# Designing a minibinder against an alpha/beta hydrolase

Target, an alpha/beta hydrolase from Betaproteobacteria: MNLLAVFALAWAGVSALADPVTTTVVHPASSRQIPLAIYTPSLDGCQPPCRAALFGTGYTVAAKDYSFIGNALAKQGYLTIIVQHDLEGDAPMPNTGNIAKDRGAYWRRGADALAYLLQALPKQFPAYQWQKVTLMGHSQGGDIAALYTAENPQAVAALVTLDNRRVPLPQNGSLPVLTLRSADQPADAGVLPAPSTQLPERFCRVNLPDTKHNDMNDHGTPASRQVMQDAIIAFLQNDVCRP

Starting binder, 94 residues: DSLPDRFLQAIYAGDTDAIDELLVELRRDARDIFGDPDDDDALDGNALRLLRALARYAARKKNDARAQMFKEVAEDAKSVKDFARRLKKRLKGA

Computed backbone of the complex, before any changes:
């Protein structure tokens, strides 16, 4: 192999999008498989201990379909782990008319997966800050992140949700909360602060008039993904709530 | 019986009227699970997403030729209407 061929291969892989490391972690108690897409920071852009973020997928969405989150946060110095909550061949979500009954077990399973990952990942990534992590998620993944945060607020540096609709967001001012809201699917009562009340300290709601709930992933428009990335980065890096 | 089991039962029987009725139920469930968009293409896309989940589950549970055909047709279809057309064609050829 000549020097030019080796150099050309190196350049072909460098400047586009870094591929994440894909792997599967197995929860030891349940044997539940937890597929991950791991985006390692692309620069020496953080001072140790560097920050970590876990992003939970929406119902039936693959981890690979949230690369816009993984890449954007890794560029900001976050070890970013996209956590796939649903597996091919899982039993389909029931639809009995009772959301809590139909979905509660799915939220619990997701929260248990997050709990295990936060126990296991520090061993693999010791240079990162694991005492407080950024938890994120889209739709169901956001509800799972909100459930975990409600049960473990001391473990969470910030909660970021993309249009979670079912589980109440923390409203007591104990941690930073960002929620991005779609144009087409409202949250259930109690998920967001009541319209008639002052927003909690460090609570940021961003309405996205051109973004649909089911397009808050890699299949959304480039403009919509950019607006979401900018809002998340402004909040996490600069404590700025962008409307 | 669950919706994926009822789909399999209709497929085993070659019961195309039952398949059409199950697709109506599927569309209702997709509205309740993924939301009720104004755009008919978005609604069909959500229903197809749910259909693929049902078919994958059915194929994992049974792993026979009809269950694998259900999965293959659901994954290849461009819409729920296209799925119905493809599935009925495969059932006639079987």
């Amino acid at each position: 192999m000549n020097l030019l061929a080796v150099f050309a291969l190196a350049w072909a892989g460098v400047s586009a999008l870094a591929d994440p490391v894909t792997t599967t972690v197995v929860h030891p108690a349940s044997s539940r498989q937890i597929p991950l897409a791991i985006y390692t920071p692309s620069l020496d852009g953080c001072q140790p201990p560097c920050r970590a973020a876990l992003f939970g997928t929406g119902y039936t969405v693959a981890a690979k379909d949230y690369s816009f989150i993984g890449n954007a946060l890794a560029k900001q110095g976050y070890l970013t782990i996209i956590v796939q909550h649903d597996l091919e061949g899982d039993a389909p979500m029931p639809n009995t008319g009772n959301i809590a009954k139909d979905r509660g077990a799915y939220w619990r399973r997701g929260a248990d997966a997050l709990a295990y990952l936060l126990q296991a990942l520090p061993k693999q990534f010791p240079a990162y800050q694991w005492q407080k992590v950024t938890l994120m998620g889209h739709s169901q993944g956001g509800d799972i992140a909100a459930l975990y945060t409600a049960e473990n607020p001391q473990a969470v540096a910030a909660l970021v949700t993309l249009d979670n609709r079912r589980v109440p967001l923390p409203q007591n001012g104990s941690l930073p909360v960002l929620t991005l809201r779609s144009a087409d699917q409202p949250a259930d009562a109690g998920v967001l602060p009541a319209p008639s009340t002052q927003l909690p300290e460090r609570f940021c709601r961003v309405n996205l008039p051109d973004t649909k709930h089911n397009d808050m992933n890699d299949h959304g428009t480039p403009a919509s993904r950019q607006v979401m990335q900018d809002a998340i980065i402004a909040f996490l890096q600069n404590d700025v709530c962008r409307p | 019986d669950s919706l994926p089991d009822r789909f399999l039962q209709a497929i085993y029987a070659g019961d195309t009227d039952a398949i059409d009725e199950l697709l109506v139920e599927l569309r209702r469930d997709a509205r309740d699970i993924f939301g009720d968009p104004d755009d008919d293409d978005a609604l069909d896309g959500n229903a197809l997403r749910l259909l693929r989940a049902l078919a994958r589950y059915a194929a994992r549970k049974k792993n026979d030729a009809r269950a694998q055909m259900f999965k293959e047709v659901a994954e290849d279809a461009k819409s729920v209407k296209d799925f119905a057309r493809r599935l009925k064609k495969r059932l006639k050829g079987a």

The site was made mostly of target loops. In the starting model, the binder's second helix lay against the target's Tyr59, Met93, Asn95 and Arg103, and its end reached Gln185 and Asn214. The third helix ran from Asn214, past Tyr59 and Thr60, to the stretch from Glu88 to Pro92, which the first helix also touched.

All structures and binding effects described here were computed, not measured in a laboratory. Each design was made from, and compared with, the best one so far, called the incumbent. Changes always refer to binder residues.

## 1. Pro4Val, Asp29Thr and Tyr57Thr

Together, Pro4Val, Asp29Thr and Tyr57Thr were predicted to diminish binding sharply. The design could not be placed reliably on the target. In the incumbent, Pro4 in the first helix rested on the target's Pro92, and Asp29 in the second hydrogen-bonded to Asn95. Tyr57, in the third, covered the target loop from Gly89 to Pro92. Threonine is too small to replace that ring, a plausible cause, although any of the three changes could have contributed.

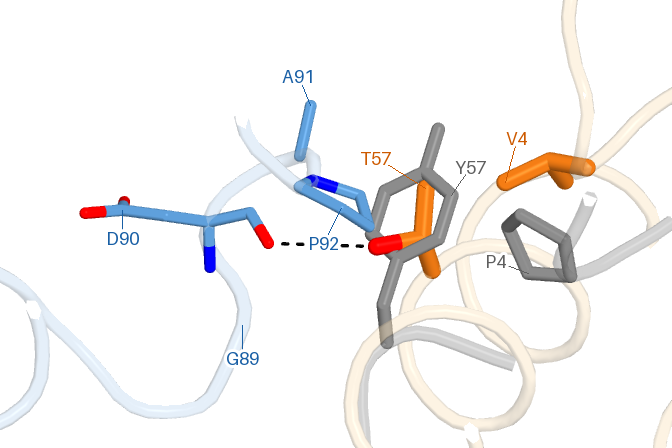
Tyr57Thr and Pro4Val beside the target's Gly89 to Pro92, with old side chains in gray, new ones in orange and target residues in blue. Dashes in these pictures mark polar contacts in a single prediction; the text goes by what most predictions agree on, which may be fewer bonds.

## 2. Arg28Asp, Asp32Tyr and Phe34Asn

The design carrying Arg28Asp, Asp32Tyr and Phe34Asn, all in the second helix, ranked far worse. No dependable complex emerged. Arg28 had only grazed the target's Asn95, but Asp32 had packed against it and hydrogen-bonded to it, while Phe34 had leaned on the target's Tyr59. A compact polar side chain became bulky and an aromatic one became small and polar. Either mismatch might have been enough.

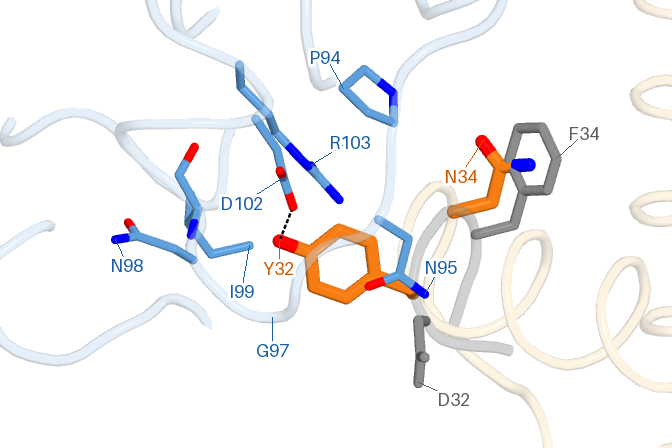
Asp32Tyr and Phe34Asn, with target residues including Pro94, Asn95 and Arg103.

## 3. Asp32Thr, Asp39Thr and Tyr57Thr

Predicted binding fell steeply with Asp32Thr, Asp39Thr and Tyr57Thr. The binding position became uncertain. Asp39, in a binder loop, had no lasting contact with the target, so the other two changes were likelier causes. One removed the carboxylate next to the target's Asn95, and the other again took the ring off the loop around Pro92.

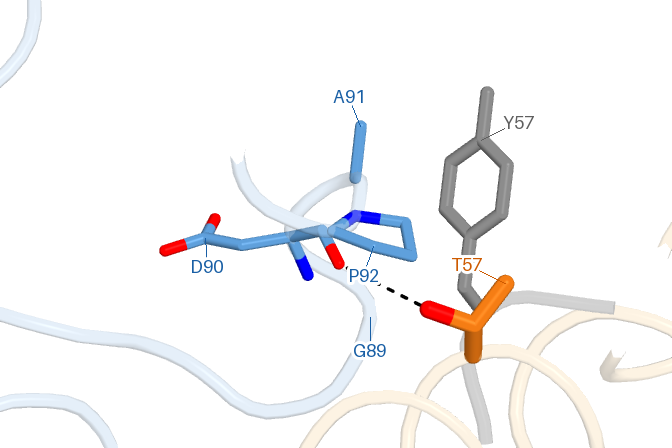
Tyr57Thr next to the target's Gly89, Asp90, Ala91 and Pro92.

## 4. Phe34Tyr

Phe34Tyr alone ranked far worse than the incumbent. One added hydroxyl left the model without a credible arrangement of the two proteins. Phe34 had packed against the target's Tyr59 while making backbone hydrogen bonds to Gln185 and Asn214. Tyrosine has the same backbone, which suggested that the ring's surroundings had no room, or no partner, for a polar tip.

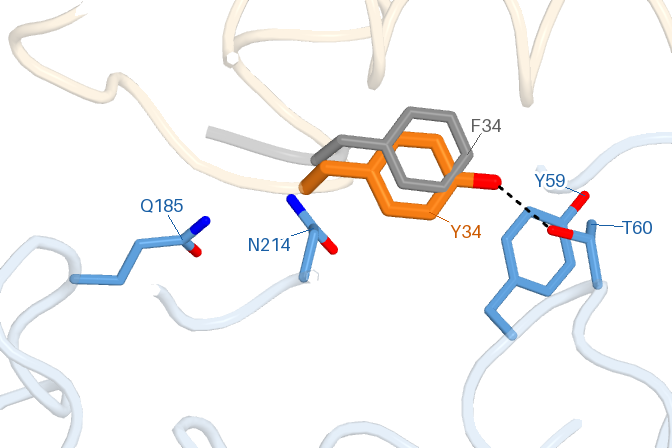
Phe34Tyr among the target's Tyr59, Thr60, Gln185 and Asn214.

## 5. Leu54Lys

Leu54Lys, in the third helix, was predicted to diminish binding greatly. The binder no longer docked convincingly. Leu54 had rested on the target's Pro92, whose ring offers a nonpolar surface and nothing to balance a charge. A long, flexible, positively charged side chain probably suited that surface poorly.

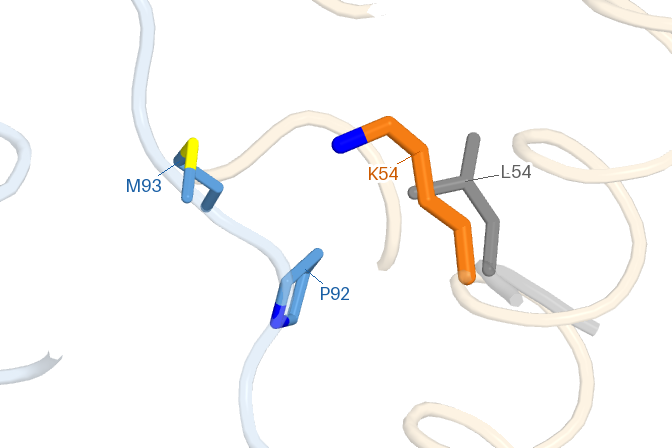
Leu54Lys near the target's Pro92 and Met93.

## 6. Gly35Gln, Ala53Gly and Arg60Lys

Combining Gly35Gln, Ala53Gly and Arg60Lys gave a far worse ranking. The complex could not be modelled with confidence. Gly35, in the loop after the second helix, had just brushed the target's Gln185. Ala53 had no regular contact, and Arg60 had lain against the target's Gly89. These light contacts did not explain the result. Glycine permits tight turns but destabilizes helices, so removing it from the loop or adding it to the third helix may have disturbed the binder's own shape.

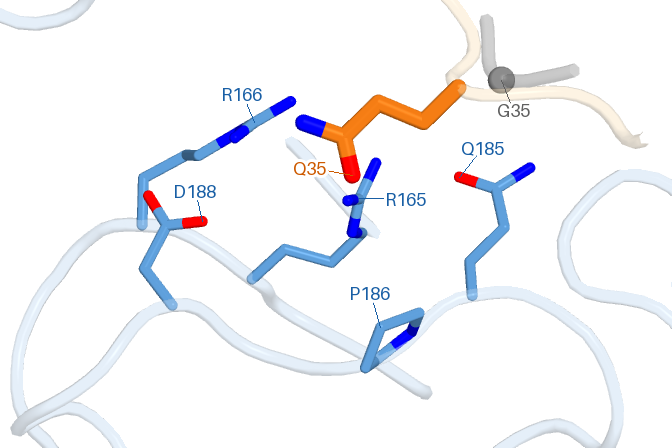
Gly35Gln, with the variant laid onto the earlier design's pose, near the target's Arg165, Gln185 and Pro186.

## 7. Ile33Val and Arg56Tyr

With Ile33Val and Arg56Tyr, the design ranked about level with the incumbent and was not kept. The shorter Val33 still touched the target's Tyr59, lost Met93 and gained a backbone hydrogen bond to Arg103. Tyr56 packed on the target's Glu88, as arginine had. Elsewhere, the binder's Asp39 formed a salt bridge with Lys212, while Asp29 stopped packing on Asn95. Gains and losses may have cancelled.

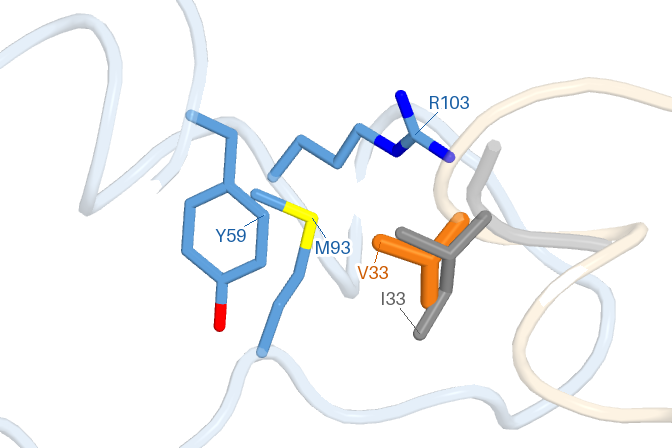
Ile33Val with the target's Tyr59, Met93 and Arg103.

## 8. Phe34Pro

A large drop in predicted binding followed Phe34Pro. No trustworthy binding mode remained. Proline removed the aromatic ring that had met the target's Tyr59, and it constrains the backbone, which here had hydrogen-bonded to Gln185 and Asn214. Alongside Phe34Tyr, this suggested a need for phenylalanine's particular shape and nonpolar character.

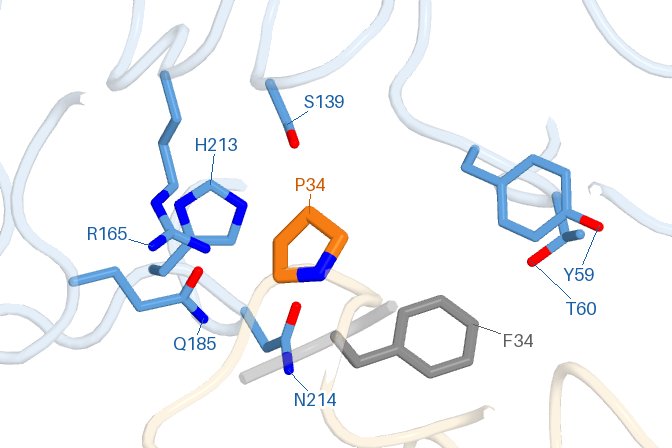
Phe34Pro and nearby target residues, including Tyr59, Gln185 and Asn214.

## 9. Arg28His, Asp32Gln and Phe34His

Arg28His, Asp32Gln and Phe34His together ranked far worse. The model found no clear seat for the binder. Glutamine can hydrogen-bond, but it is longer than the aspartate that had engaged the target's Asn95, and uncharged. Histidine at position 34 offered Tyr59 a smaller, more polar ring. The result fitted the earlier sensitivity of that position without isolating it.

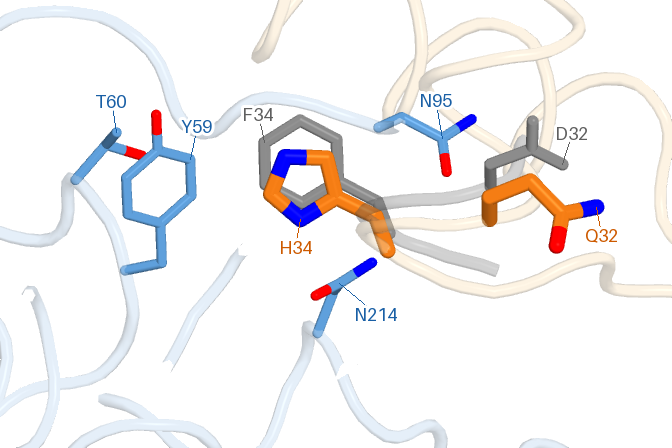
Phe34His and Asp32Gln with the target's Tyr59, Thr60, Asn95 and Asn214.

## 10. Asn46Tyr

Asn46Tyr, in the third helix, was predicted to boost binding, and this design became the incumbent. Tyrosine preserved the hydrogen bond that asparagine had made to the target's Asn214. In addition, the binder's loop residue Asp38 now packed against the target's Lys212 and formed a salt bridge with it. The larger side chain may have settled this edge of the interface in a way that brought the opposite charges together.

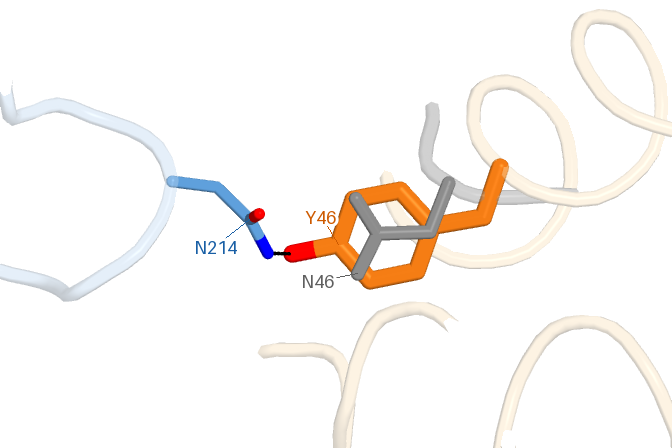
Asn46Tyr beside the target's Asn214.

## 11. Gly35Leu, Arg49Met and Arg56Lys

Against the new incumbent, Gly35Leu, Arg49Met and Arg56Lys were predicted to diminish binding severely. The binder's placement was again unresolved. Arg49, in the third helix, had hydrogen-bonded to the target's Thr60 and to the backbone of Tyr59, which methionine's side chain cannot do in the same way. That loss was a reasonable suspect, but the loop glycine near Gln185 and the arginine on Glu88 had been replaced too.

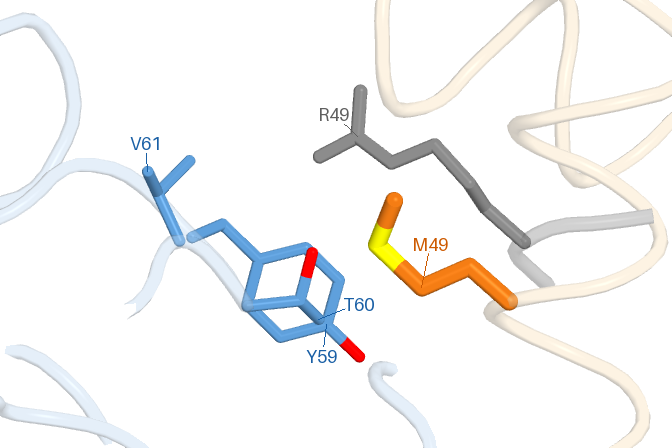
Arg49Met facing the target's Tyr59, Thr60 and Val61.

## 12. Leu54His and Arg56Tyr

The pair Leu54His and Arg56Tyr ranked better, and both changes were carried forward. His54 took over leucine's contact with the target's Pro92, and Tyr56 stayed against Glu88. The binder's Asp38 kept its salt bridge to Lys212 but no longer packed on it.

With no new partners gained, the contacts did not account for the improvement. Flat rings often stack well on proline, and histidine is mostly uncharged, which could explain why it was accepted where lysine was not. Neither change was tested alone, so the credit stayed with the pair.

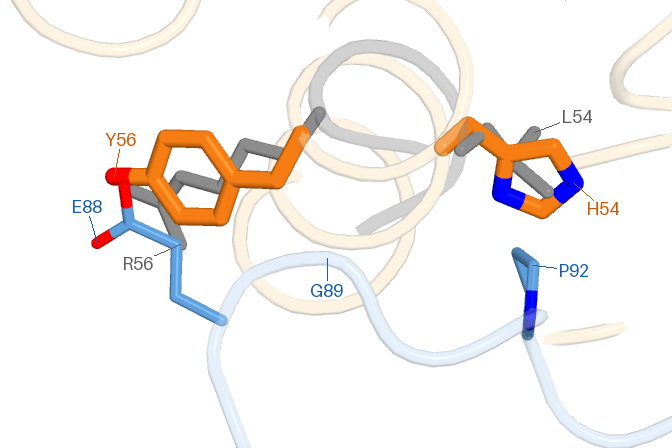
Arg56Tyr and Leu54His along the target's Glu88, Gly89 and Pro92.

## 13. Asp29Glu

Asp29Glu was predicted to diminish binding, so aspartate was retained. Glutamate still touched the target's Asn95 but lost the hydrogen bond to it, and the binder's Ile33 slipped off Met93. Since the charge was unchanged, length was the likely problem: one extra methylene may have carried the carboxylate past its partner.

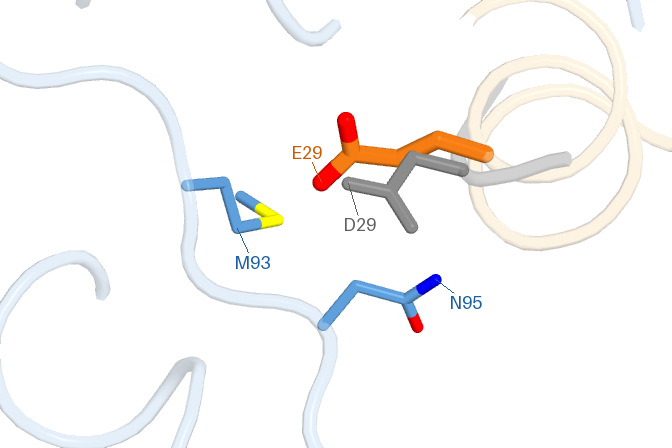
Asp29Glu next to the target's Met93 and Asn95.

## 14. Arg60Lys

On its own, Arg60Lys left the ranking essentially unchanged, and the incumbent stood. Arg60 had by now acquired a hydrogen bond to the backbone of the target's Gly89. Lysine gave that up but still packed there, so the bond appeared to contribute little. This also pointed toward the other two changes as the trouble in design 6.

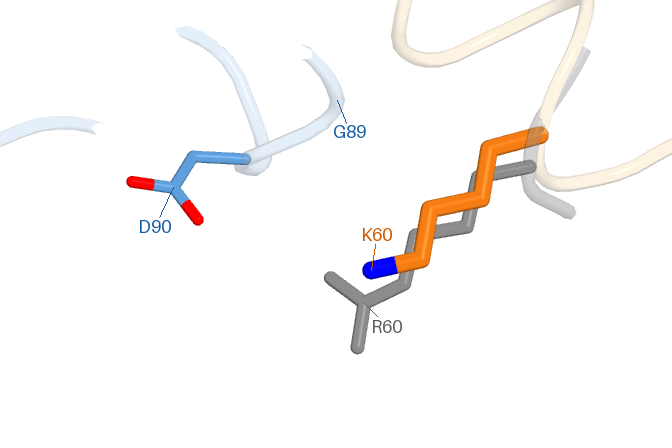
Arg60Lys by the target's Gly89 and Asp90.

## 15. Ile33Met and Tyr56Arg

Ile33Met with the reversion Tyr56Arg ranked far worse. Met33 left the target's Tyr59 and lay against Met93 and Asn95 instead. The binder's Asp32 stopped packing on Asn95, and Pro4 came away from Pro92. Arg56 gained a salt bridge with the target's Glu88, but this did not rescue the design.

Arginine had served at position 56 in earlier incumbents, which cast suspicion on the unbranched methionine, though without proof. Both isoleucine and valine, which branch close to the backbone, had held the Tyr59 contact.

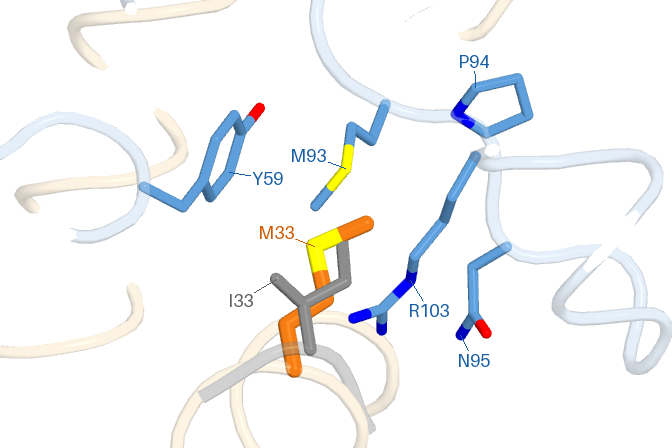
Ile33Met among the target's Tyr59, Met93, Pro94, Asn95 and Arg103.

## 16. Ala42Glu, Ala53Val and Arg60Lys

Ala42Glu, Ala53Val and Arg60Lys, all in the third helix, were together predicted to boost binding, giving a new incumbent. Where alanine had made no consistent contact, Glu42 formed a salt bridge with the target's Lys212. Val53 packed on Pro92, which alanine had hardly reached. Lys60 again kept the packing on Gly89 without the hydrogen bond. Elsewhere, the binder's Asp29 lost its packing on Asn95 but kept its hydrogen bond, and Ile33 lost Met93.

Because Arg60Lys had been neutral alone, the gain probably came from Glu42, Val53 or both.

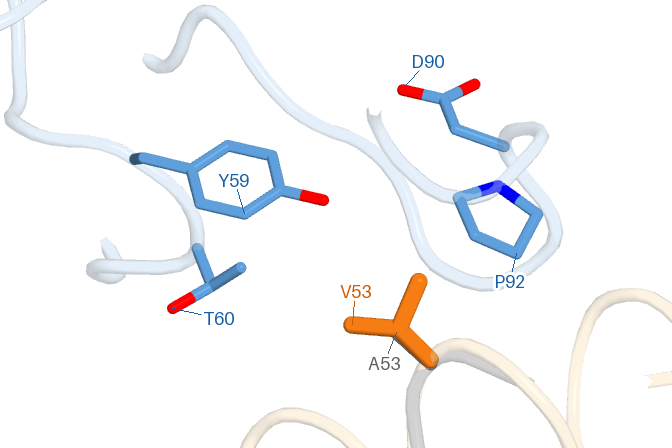
Ala53Val with the target's Tyr59, Thr60, Asp90 and Pro92.

## The final design

Design 16 was the best overall: DSLPDRFLQAIYAGDTDAIDELLVELRRDARDIFGDPDDDDELDGYALRLLRVHAYYAAKKKNDARAQMFKEVAEDAKSVKDFARRLKKRLKGA

It carried Ala42Glu, Asn46Tyr, Ala53Val, Leu54His, Arg56Tyr and Arg60Lys. It ranked far better than the starting binder, and its interface was modelled with confidence.

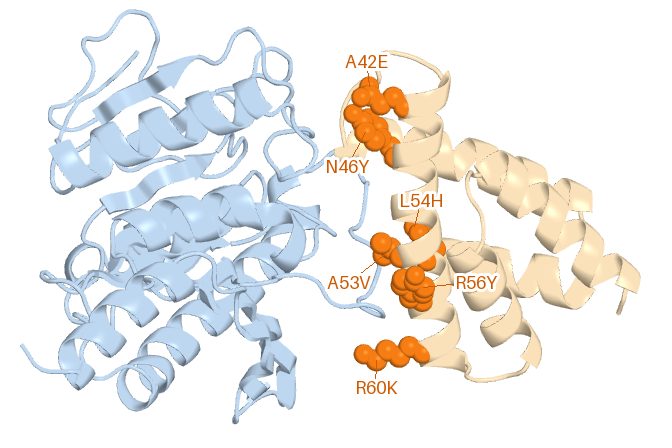
The final complex, with the target in pale blue, the binder in pale orange and side chains that differ from the start as orange spheres.

## What this target wants from a binder

The predictions favored keeping the second helix as it began. The target's Tyr59 was best served by phenylalanine at binder position 34 and a branched nonpolar residue at 33, while Asn95 suited short aspartates at 29 and 32. Arg49, bonded to Tyr59 and Thr60, Tyr57 on the Pro92 loop, and Gly35 also looked worth preserving. The evidence for positions 32, 33, 35, 49 and 57 came only from combined changes.

The predicted gains came from the third helix. The target's Pro92 favored a cover of rings and compact nonpolar groups, supplied by the binder's Pro4, Val53, His54 and Tyr57. Tyrosine at 46 suited Asn214, and acidic residues at 38 and 42 complemented Lys212. Tyrosine at 56 sat well on Glu88 in the company of His54, and position 60 accepted arginine or lysine.

The predictions argued against replacing Phe34, even with tyrosine, against lysine at 54 and against lengthening Asp29. They also cautioned against trading packing on the target's Tyr59 and Pro92 for a salt bridge elsewhere.